A tryptophan, lying among leucine, methionine and a second tryptophan, marks this helical site on a HEAT repeat domain-containing protein from Methanomicrobiales. Charged side chains border the hydrophobic patch.

The target sequence is: MSYMDIENLSMDELLKLLRHREIEIRWRAARALGSCGGDAVNPLIARLYDDDQNVRMLSIWSLGRIGDKRAIGPISRALHDPDTMIQIASEGALSRLRRS

The starting design, a 93-residue minibinder, is: SFSDDAFNFVMFLIKEDPEVAARYLRRLLNKARQQDRKIYRHLIRRLEEAVEEKLEEAEENGEEEEAEILKPILKALREFLEEEEEEEEEEEE

Predicted starting complex, target first:
């Protein structure tokens, strides 16, 4: 099924789409979550512990885009993730969060 | 598929957040230089090919802003690959 306007989906639906089979749908969901307000912050922080590296990376990116400083602590802990790409994503999100 | 995950995330950033993409790429390449370059070789070649294709499309379509974003990214990828070739030749001596 093709999603023509992912921004109209609920937050719960968008969070589920972060692990969708098709990568473009995952990316659209992360973009939409990054445009959500503070209501998305706690659910996205919970996704920093997801077993799927892609979910973790996209959640970190979305949190950086939202700009809510509640994410600084959780993302700072992700700097120690054994996955290099998670470390890099965390550094970028923290740079963005500390400027806002 | 560590390589696939990294490739996909960098391509996402190039599309959605190009200034952040450039920063992430610099960090990735620095980590690749510090660790085993051979592990990163396939990823970096794959990125170079994808970015080159996107740059050619941008130039054909007259998308000057996208082309100017992609040029330094392509240059950094190619520099890494050239450095790796030189290091392999020196180690064989």
């Amino acid at each position: 099924m093709s999603y023509m306007d992912i921004e109209n989906l609920s937050m719960d639906e968008l969070l589920k789409l972060l692990r969708h089979r098709e990568i473009e749908i995952r990316w659209r969901a992360a973009r939409a979550l990054g445009s959500c307000g503070g209501d998305a912050v706690n659910p996205l922080i919970a996704r920093l512990y997801d077993d799927d590296q892609n979910v973790r990376m996209l959640s970190i990116w979305s949190l950086g885009r939202i700009g809510d400083k509640r994410a600084i602590g959780p993302i700072s802990r992700a700097l120690h993730d054994p996955d290099t790409m998670i470390q890099i994503a965390s550094e970028g999100a923290l740079s963005r969060l500390r400027r806002s | 598929s560590f390589s696939d995950d990294a490739f996909n995330f960098v391509m996402f950033l190039i599309k959605e957040d190009p200034e952040v993409a450039a920063r992430y790429l610099r960090r990735l390449l620095n980590k690749a230089r510090q660790q085993d370059r051979k592990i990163y070789r396939h990823l970096i070649r794959r990125l170079e090919e994808a970015v080159e294709e996107k740059l050619e499309e941008a130039e054909e379509n007259g998308e000057e802003e996208e082309a100017e974003i992609l040029k330094p990214i392509l240059k950094a990828l190619r520099e890494f690959l050239e450095e790796e070739e030189e290091e392999e030749e020196e180690e064989e001596e």

All structures and binding outcomes here are computed, and none is measured in the laboratory.

The binder's first helix lays F9, F12 and L13 across the target's W27, M57, L58, W61 and M85. Its second helix brings Y24, R27, L28 and K31 against the target's I88. Each variant is built on the running best, initially the starting design, and its replacements are dropped unless it takes over that role.

The first variant combines F12->I and L13->Q in the first helix with Y24->F and L28->I in the second. Predicted affinity is compromised. Binder F12 and L13 ordinarily cover the target's W61, while Y24 and L28 cover its I88. The variant has no reliably modelled position on the target. Losing a ring and adding a polar amide beside W61 may hurt, but the replacements cannot be judged separately.

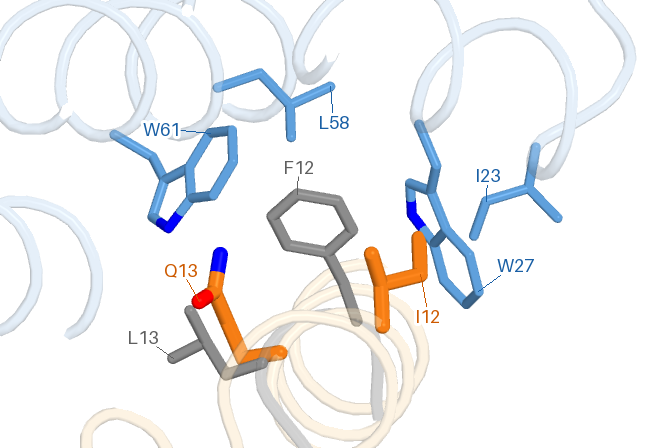
F12->I and L13->Q laid onto the earlier design's pose near target W27, L58 and W61, with old side chains gray, new ones orange and target residues blue. Throughout, dashed lines are the polar contacts of just the one model drawn; some don't hold up in repeat predictions, and the text doesn't count them.

With F12->L alone, predicted affinity decreases relative to the running best. Phenylalanine reaches the target's W27, L58 and W61, whereas leucine keeps the tryptophans but misses L58. Binder D17 also loses its hydrogen bond to W61. New contacts from binder D5 to target R26 and N54 apparently do not make up for this, suggesting that a flat ring fits here better than a branched aliphatic group.

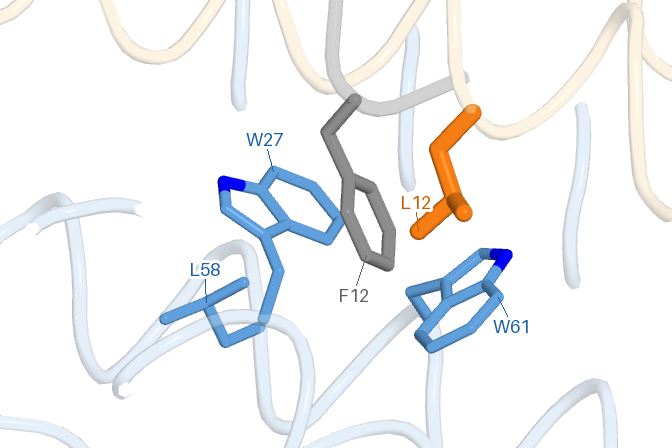
F12->L beside target W27, L58 and W61.

As a result of I39->V, in the third helix, predicted affinity is neither appreciably gained nor lost. Neither side chain makes lasting contact with the target. Binder R23 now leans on target S95, to little apparent effect, and the isoleucine stays.

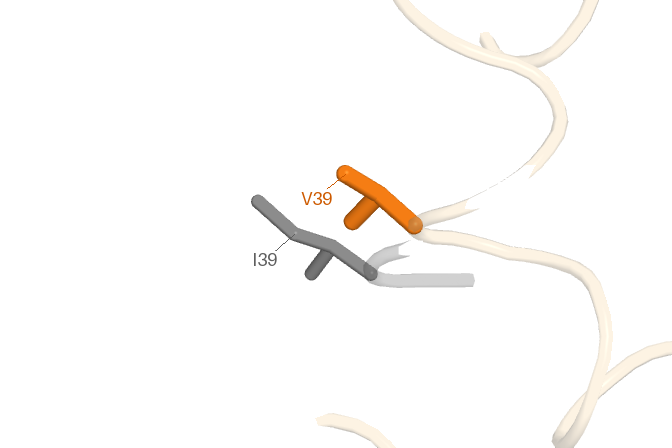
I39->V, with no target residue close enough to be drawn.

For F9->M, M11->Q, F12->L and R23->H together, computed affinity is severely compromised. In the running best, F9 rests on the target's M57, M85 and A89, M11 only grazes W27, and R23 hydrogen-bonds to S95. The variant cannot be placed with confidence. Removing both aromatic rings from the middle of the first helix is a plausible cause, though untested apart from the other changes.

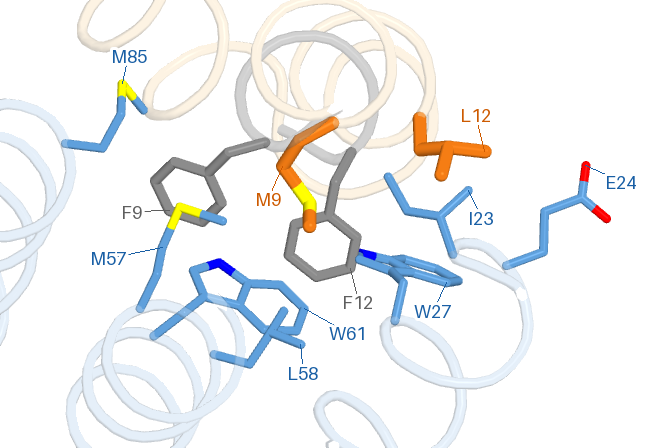
F9->M and F12->L among target W27, M57, L58, W61 and M85.

Following F9->N, M11->L, E16->M and D17->G, predicted affinity decreases sharply. Binder E16, late in the first helix, forms a salt bridge with target R31, and D17, in the loop that follows, bonds to W61 and R96. The variant removes both carboxylates and puts an amide where F9 meets nonpolar surface. Any of these could matter, and no dependable model of the complex emerges to distinguish them.

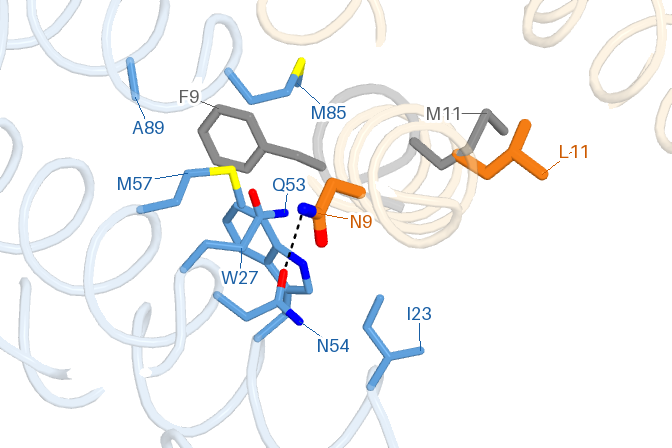
F9->N and M11->L near target W27, M57, M85 and A89.

With V10->W, F12->I, E16->K and Y24->M, much of the predicted affinity is lost. Binder V10 has no regular partner on the target, but the rings of F12 and Y24 both do, and K16 would bring a positive charge toward target R31. Repulsion and poorer packing are reasonable suspects, although the placement is too uncertain to supply new contacts.

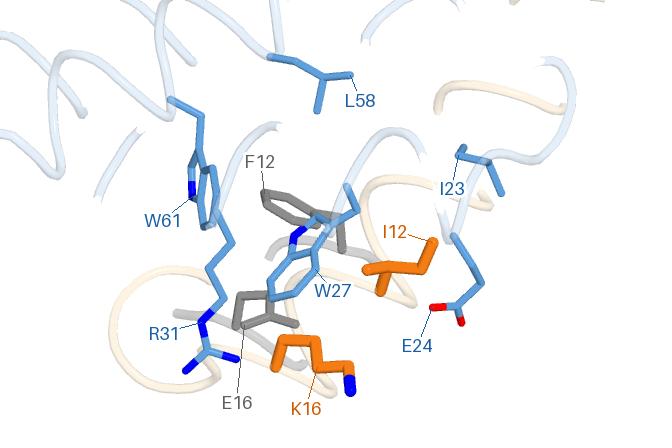
F12->I and E16->K near target W27, R31, L58 and W61.

For R23->K, in the second helix, predicted affinity is essentially unaltered. The arginine hydrogen-bonds to target S95 but also sits near the like-charged R99, while lysine engages neither. Binder E16 loses its packing against target R31, and D17 its bond to W61. Relief from repulsion may offset these losses, and the running best is unchanged.

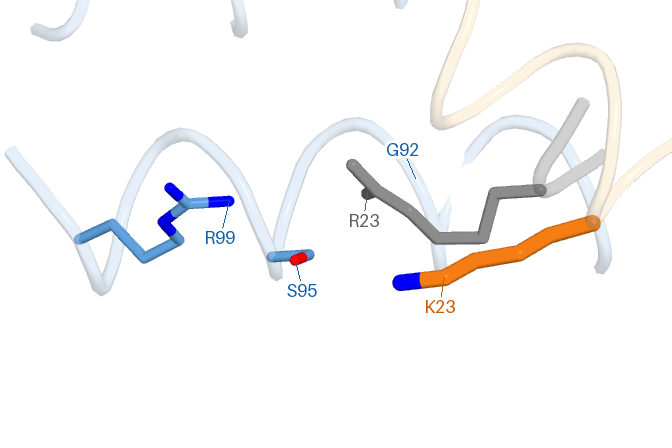
R23->K near target G92, S95 and R99.

Following Y24->F, predicted affinity increases over the running best. Tyrosine lies against the target's I88 and A89, and phenylalanine keeps both while adding M85. The tyrosine hydroxyl has no hydrogen-bond partner on the target, so removing it probably lets the ring settle into this nonpolar surface without the cost of burying a polar group. F24 is carried forward.

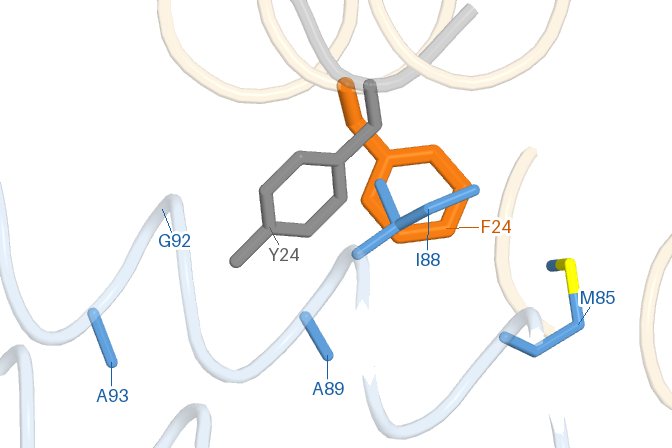
Y24->F beside target M85, I88 and A89.

As a result of E16->D, predicted affinity is gained. Aspartate retains glutamate's packing and salt bridge with target R31 and adds a hydrogen bond to W27. The shorter side chain seems to hold its carboxylate where both can use it. Nearby, binder F9 gains W27, F12 trades W61 for I23 and E24, and D5 gives up a hydrogen bond to target Q53. This variant becomes the running best.

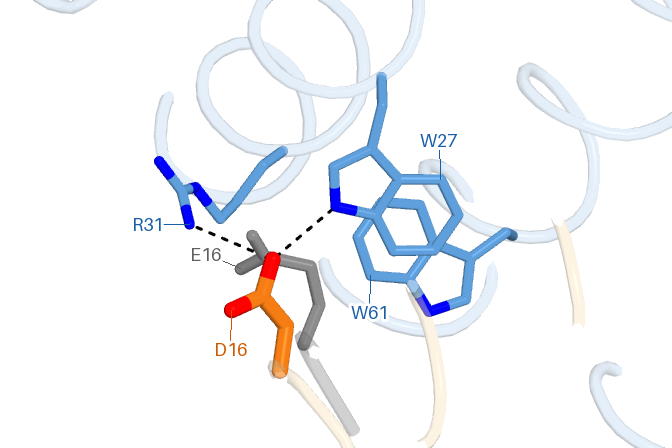
E16->D beside target W27, R31 and W61.

For F12->H, D17->S, K31->D and Y40->K together, predicted affinity is heavily compromised. Binder H12 hydrogen-bonds to target E24 and stays against W27. S17 keeps the bond to W61 but cannot replace the salt bridge to R96. D31 loses the lysine's contacts with target T84, I88 and E91, and K40 loses the tyrosine's faint contact with T84. The binder also shifts on the site. The broken charge pairs may be responsible, but no replacement is isolated.

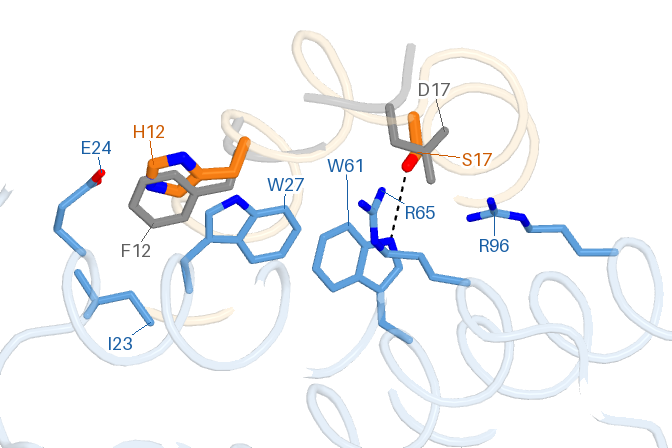
F12->H and D17->S near target E24, W27, W61 and R96.

Following D5->R, N8->Q, F12->L and L13->F, all in the first helix, computed affinity decreases steeply. R5 leaves target N54 for Q53 and a salt bridge with D83, and F13 adds M57 to its contacts with the tryptophans. However, Q8 nearly loses target I23, and L12 keeps only W27. Binder D16 and V20 also stop packing against target R31 and R96, respectively. The losses seem to outweigh the additions, consistent with the earlier result for leucine at position 12.

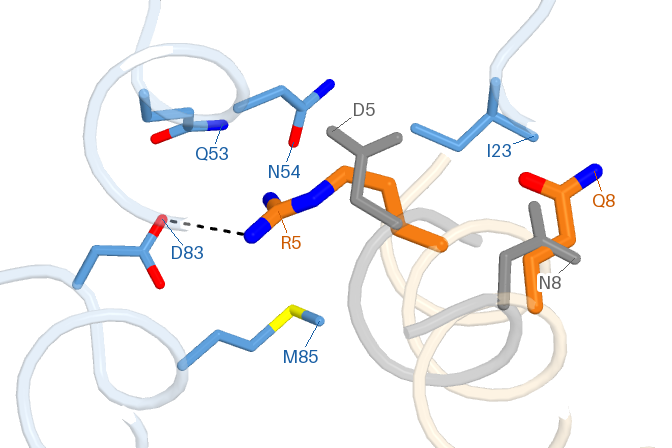
D5->R and N8->Q near target I23, Q53, N54 and D83.

When I39->V is made on the present running best, predicted affinity is lost. The position still lies off the interface, and the only contact changes are gains, from binder D5 to target N54 and from D16 to W27. The contacts do not explain the decline, or why this replacement was neutral before.

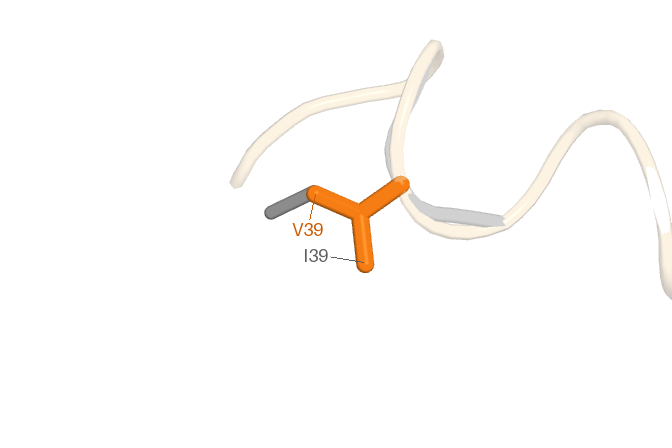
I39->V in the third helix, with no target residue near enough to show.

For F2->Y, F12->H, K15->R and R23->H together, predicted affinity is improved. At the start of the first helix, Y2 exchanges packing on target M85 for Q53 and hydrogen-bonds to D83. H12 gives up target I23, keeps a ring against W27 and hydrogen-bonds to E24. R15 forms a salt bridge with that same glutamate, where lysine had no lasting partner, although it approaches the target's positive R31. H23 makes no sustained contact but removes a charge from beside target R99.

These changes plausibly suit the charged rim of the site, yet none can take individual credit, and H12 and H23 each also appear in a variant that fares poorly. All four are carried forward.

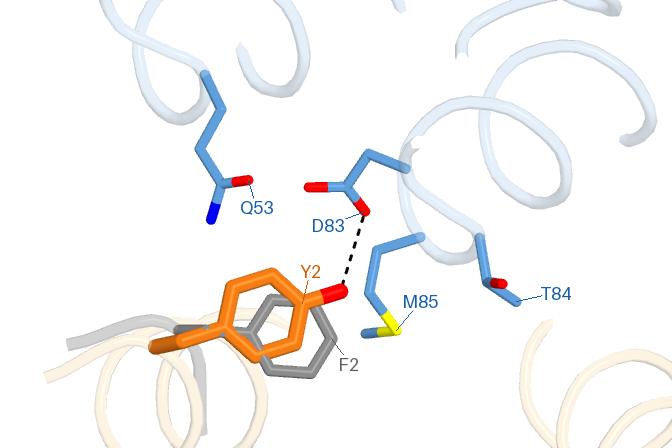
F2->Y near target Q53, D83, T84 and M85.

Following F9->Y, predicted affinity decreases greatly against the new running best. Binder F9 by now sits among the target's W27, M57, L58 and W61. Tyrosine loses L58, reaches A89 and hydrogen-bonds to its backbone, and the binder moves. Binder H12 loses its bond to target E24, A6 leaves M85, and L13 leaves W27, although Y2 and D4 find new contacts. Accommodating the hydroxyl appears to cost more than its hydrogen bond returns.

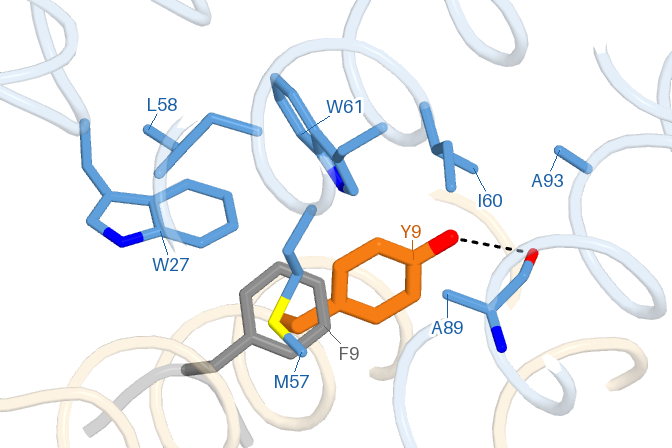
F9->Y among target W27, M57, L58, W61 and A89.

As a result of Y2->K, R15->H, D16->M and D17->T, a large part of the predicted affinity is lost. K2 forms a salt bridge with target D83, but H15 no longer pairs with E24. M16 and T17 offer only packing around the target's R31 and W61, in place of salt bridges to R31 and R96 and hydrogen bonds to both tryptophans. Binder F9 also loses target L58 and W61, and R27 its salt bridge to E91. Nonpolar contact seems a poor substitute for this polar network, though the individual costs are unknown.

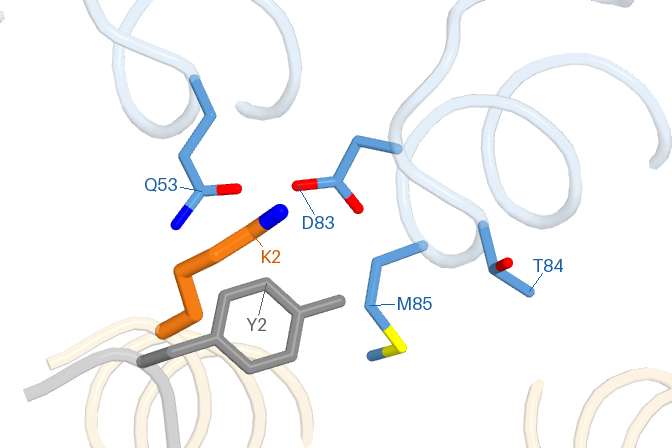
Y2->K near target Q53, D83, T84 and M85.

For F9->R, predicted affinity is severely compromised. The phenylalanine's packing among the target's W27, M57, L58 and W61 gives way to a complex that cannot be modelled with any assurance. A charged, flexible side chain is presumably ill suited to a nonpolar pocket that a plain aromatic ring fills well.

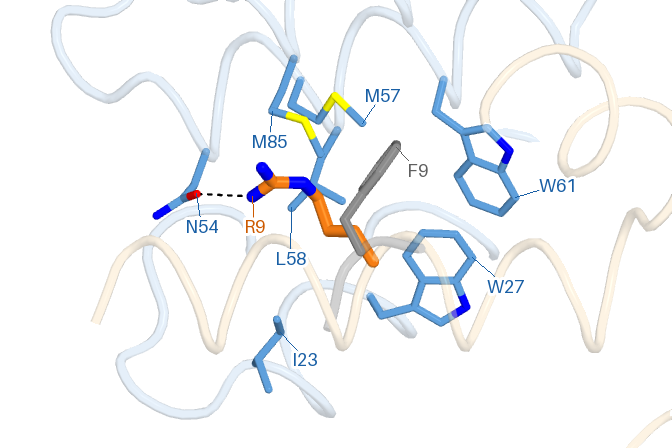
F9->R near target W27, M57, L58 and W61.

Following L28->V, in the second helix, predicted affinity decreases sharply. Leucine reaches the target's I88, and the shorter valine does not. Binder K31 also leaves I88, R27 stops packing against E91, and Y40 loses its hydrogen bond to T84. Contacts appear elsewhere, including a salt bridge from binder E19 to target R96. Even so, leucine's length seems necessary to keep this end of the helix seated, and valine's lower helix propensity may add to the cost.

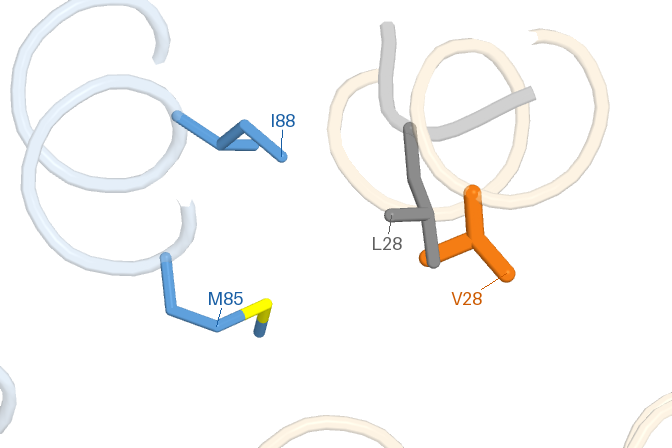
L28->V beside target M85 and I88.

As a result of L13->M, predicted affinity is lost by a wide margin. Leucine spans the target's W27 and W61, whereas methionine touches only W27, and binder K31 loses target T84. Both side chains are hydrophobic, so the result suggests that leucine's compact, branched shape matters between these rings.

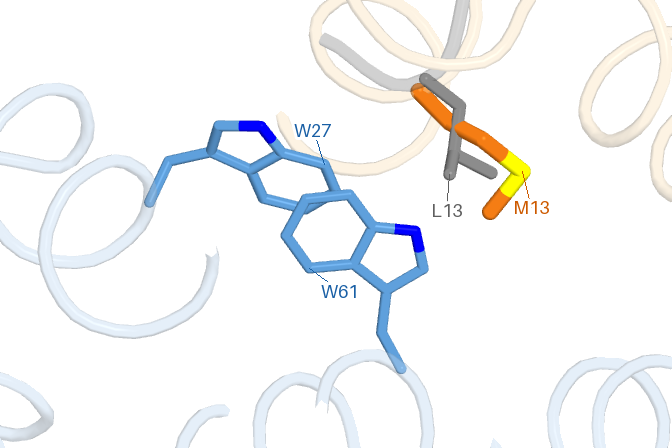
L13->M beside target W27 and W61.

For F9->D, R15->L, D16->E and Y40->M together, computed affinity is heavily compromised. The variant puts a carboxylate in place of the ring in the hydrophobic pocket, removes the salt bridge to target E24, lengthens the acid that serves W27 and R31, and deletes the hydroxyl bonded to T84. Its position on the target is unresolved. D9 is a likely contributor, given the single replacements at that position, but is not tested alone.

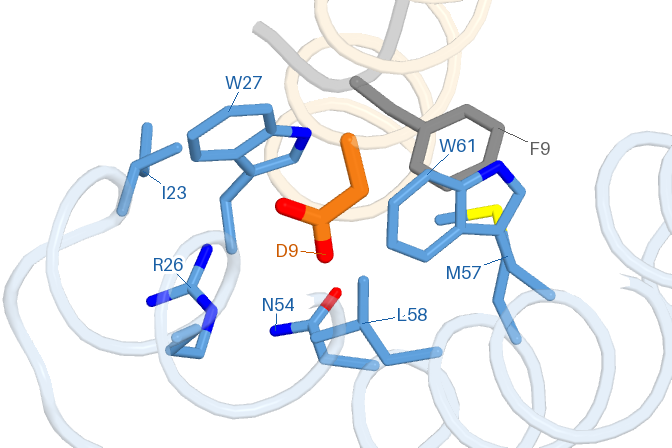
F9->D near target W27, M57, L58 and W61.

The best design overall carries F2->Y, F12->H, K15->R, E16->D, R23->H and Y24->F. It is predicted to bind far better than the starting design, with a confidently modelled interface.

Its sequence is: SYSDDAFNFVMHLIRDDPEVAAHFLRRLLNKARQQDRKIYRHLIRRLEEAVEEKLEEAEENGEEEEAEILKPILKALREFLEEEEEEEEEEEE

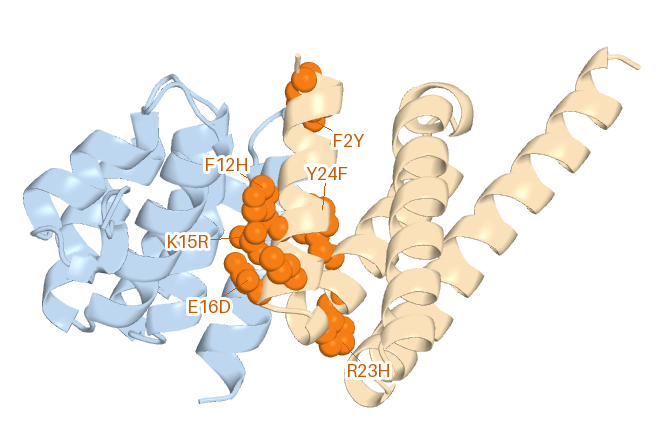
The whole final complex, with the target pale blue, the binder pale orange and side chains that differ from the start as orange spheres.

The predictions favor a closely fitted hydrophobic center. Binder position 9 is best served by phenylalanine among the target's W27, M57, L58 and W61, and every variant that changes it fares far worse. Position 13 favors leucine across the two tryptophans. On the second helix, F24 covers the target's M85, I88 and A89, and L28 has the reach for I88. Position 12 appears to want a ring against target W27, either phenylalanine or, in the right company, a histidine that also bonds to E24.

Around that center, the predictions favor complementary polar groups, most clearly aspartate at position 16 for the target's W27 and R31. The best design also pairs binder D17 with target W61 and R96, R15 with E24, Y2 with D83, and R27 and K31 with E91, though none of these is tested by a single replacement. The predictions argue against hydroxyls at positions 9 and 24, charge at 9, leucine at 12, methionine at 13, a shorter side chain at 28, and combinations that strip the acids from 16 and 17.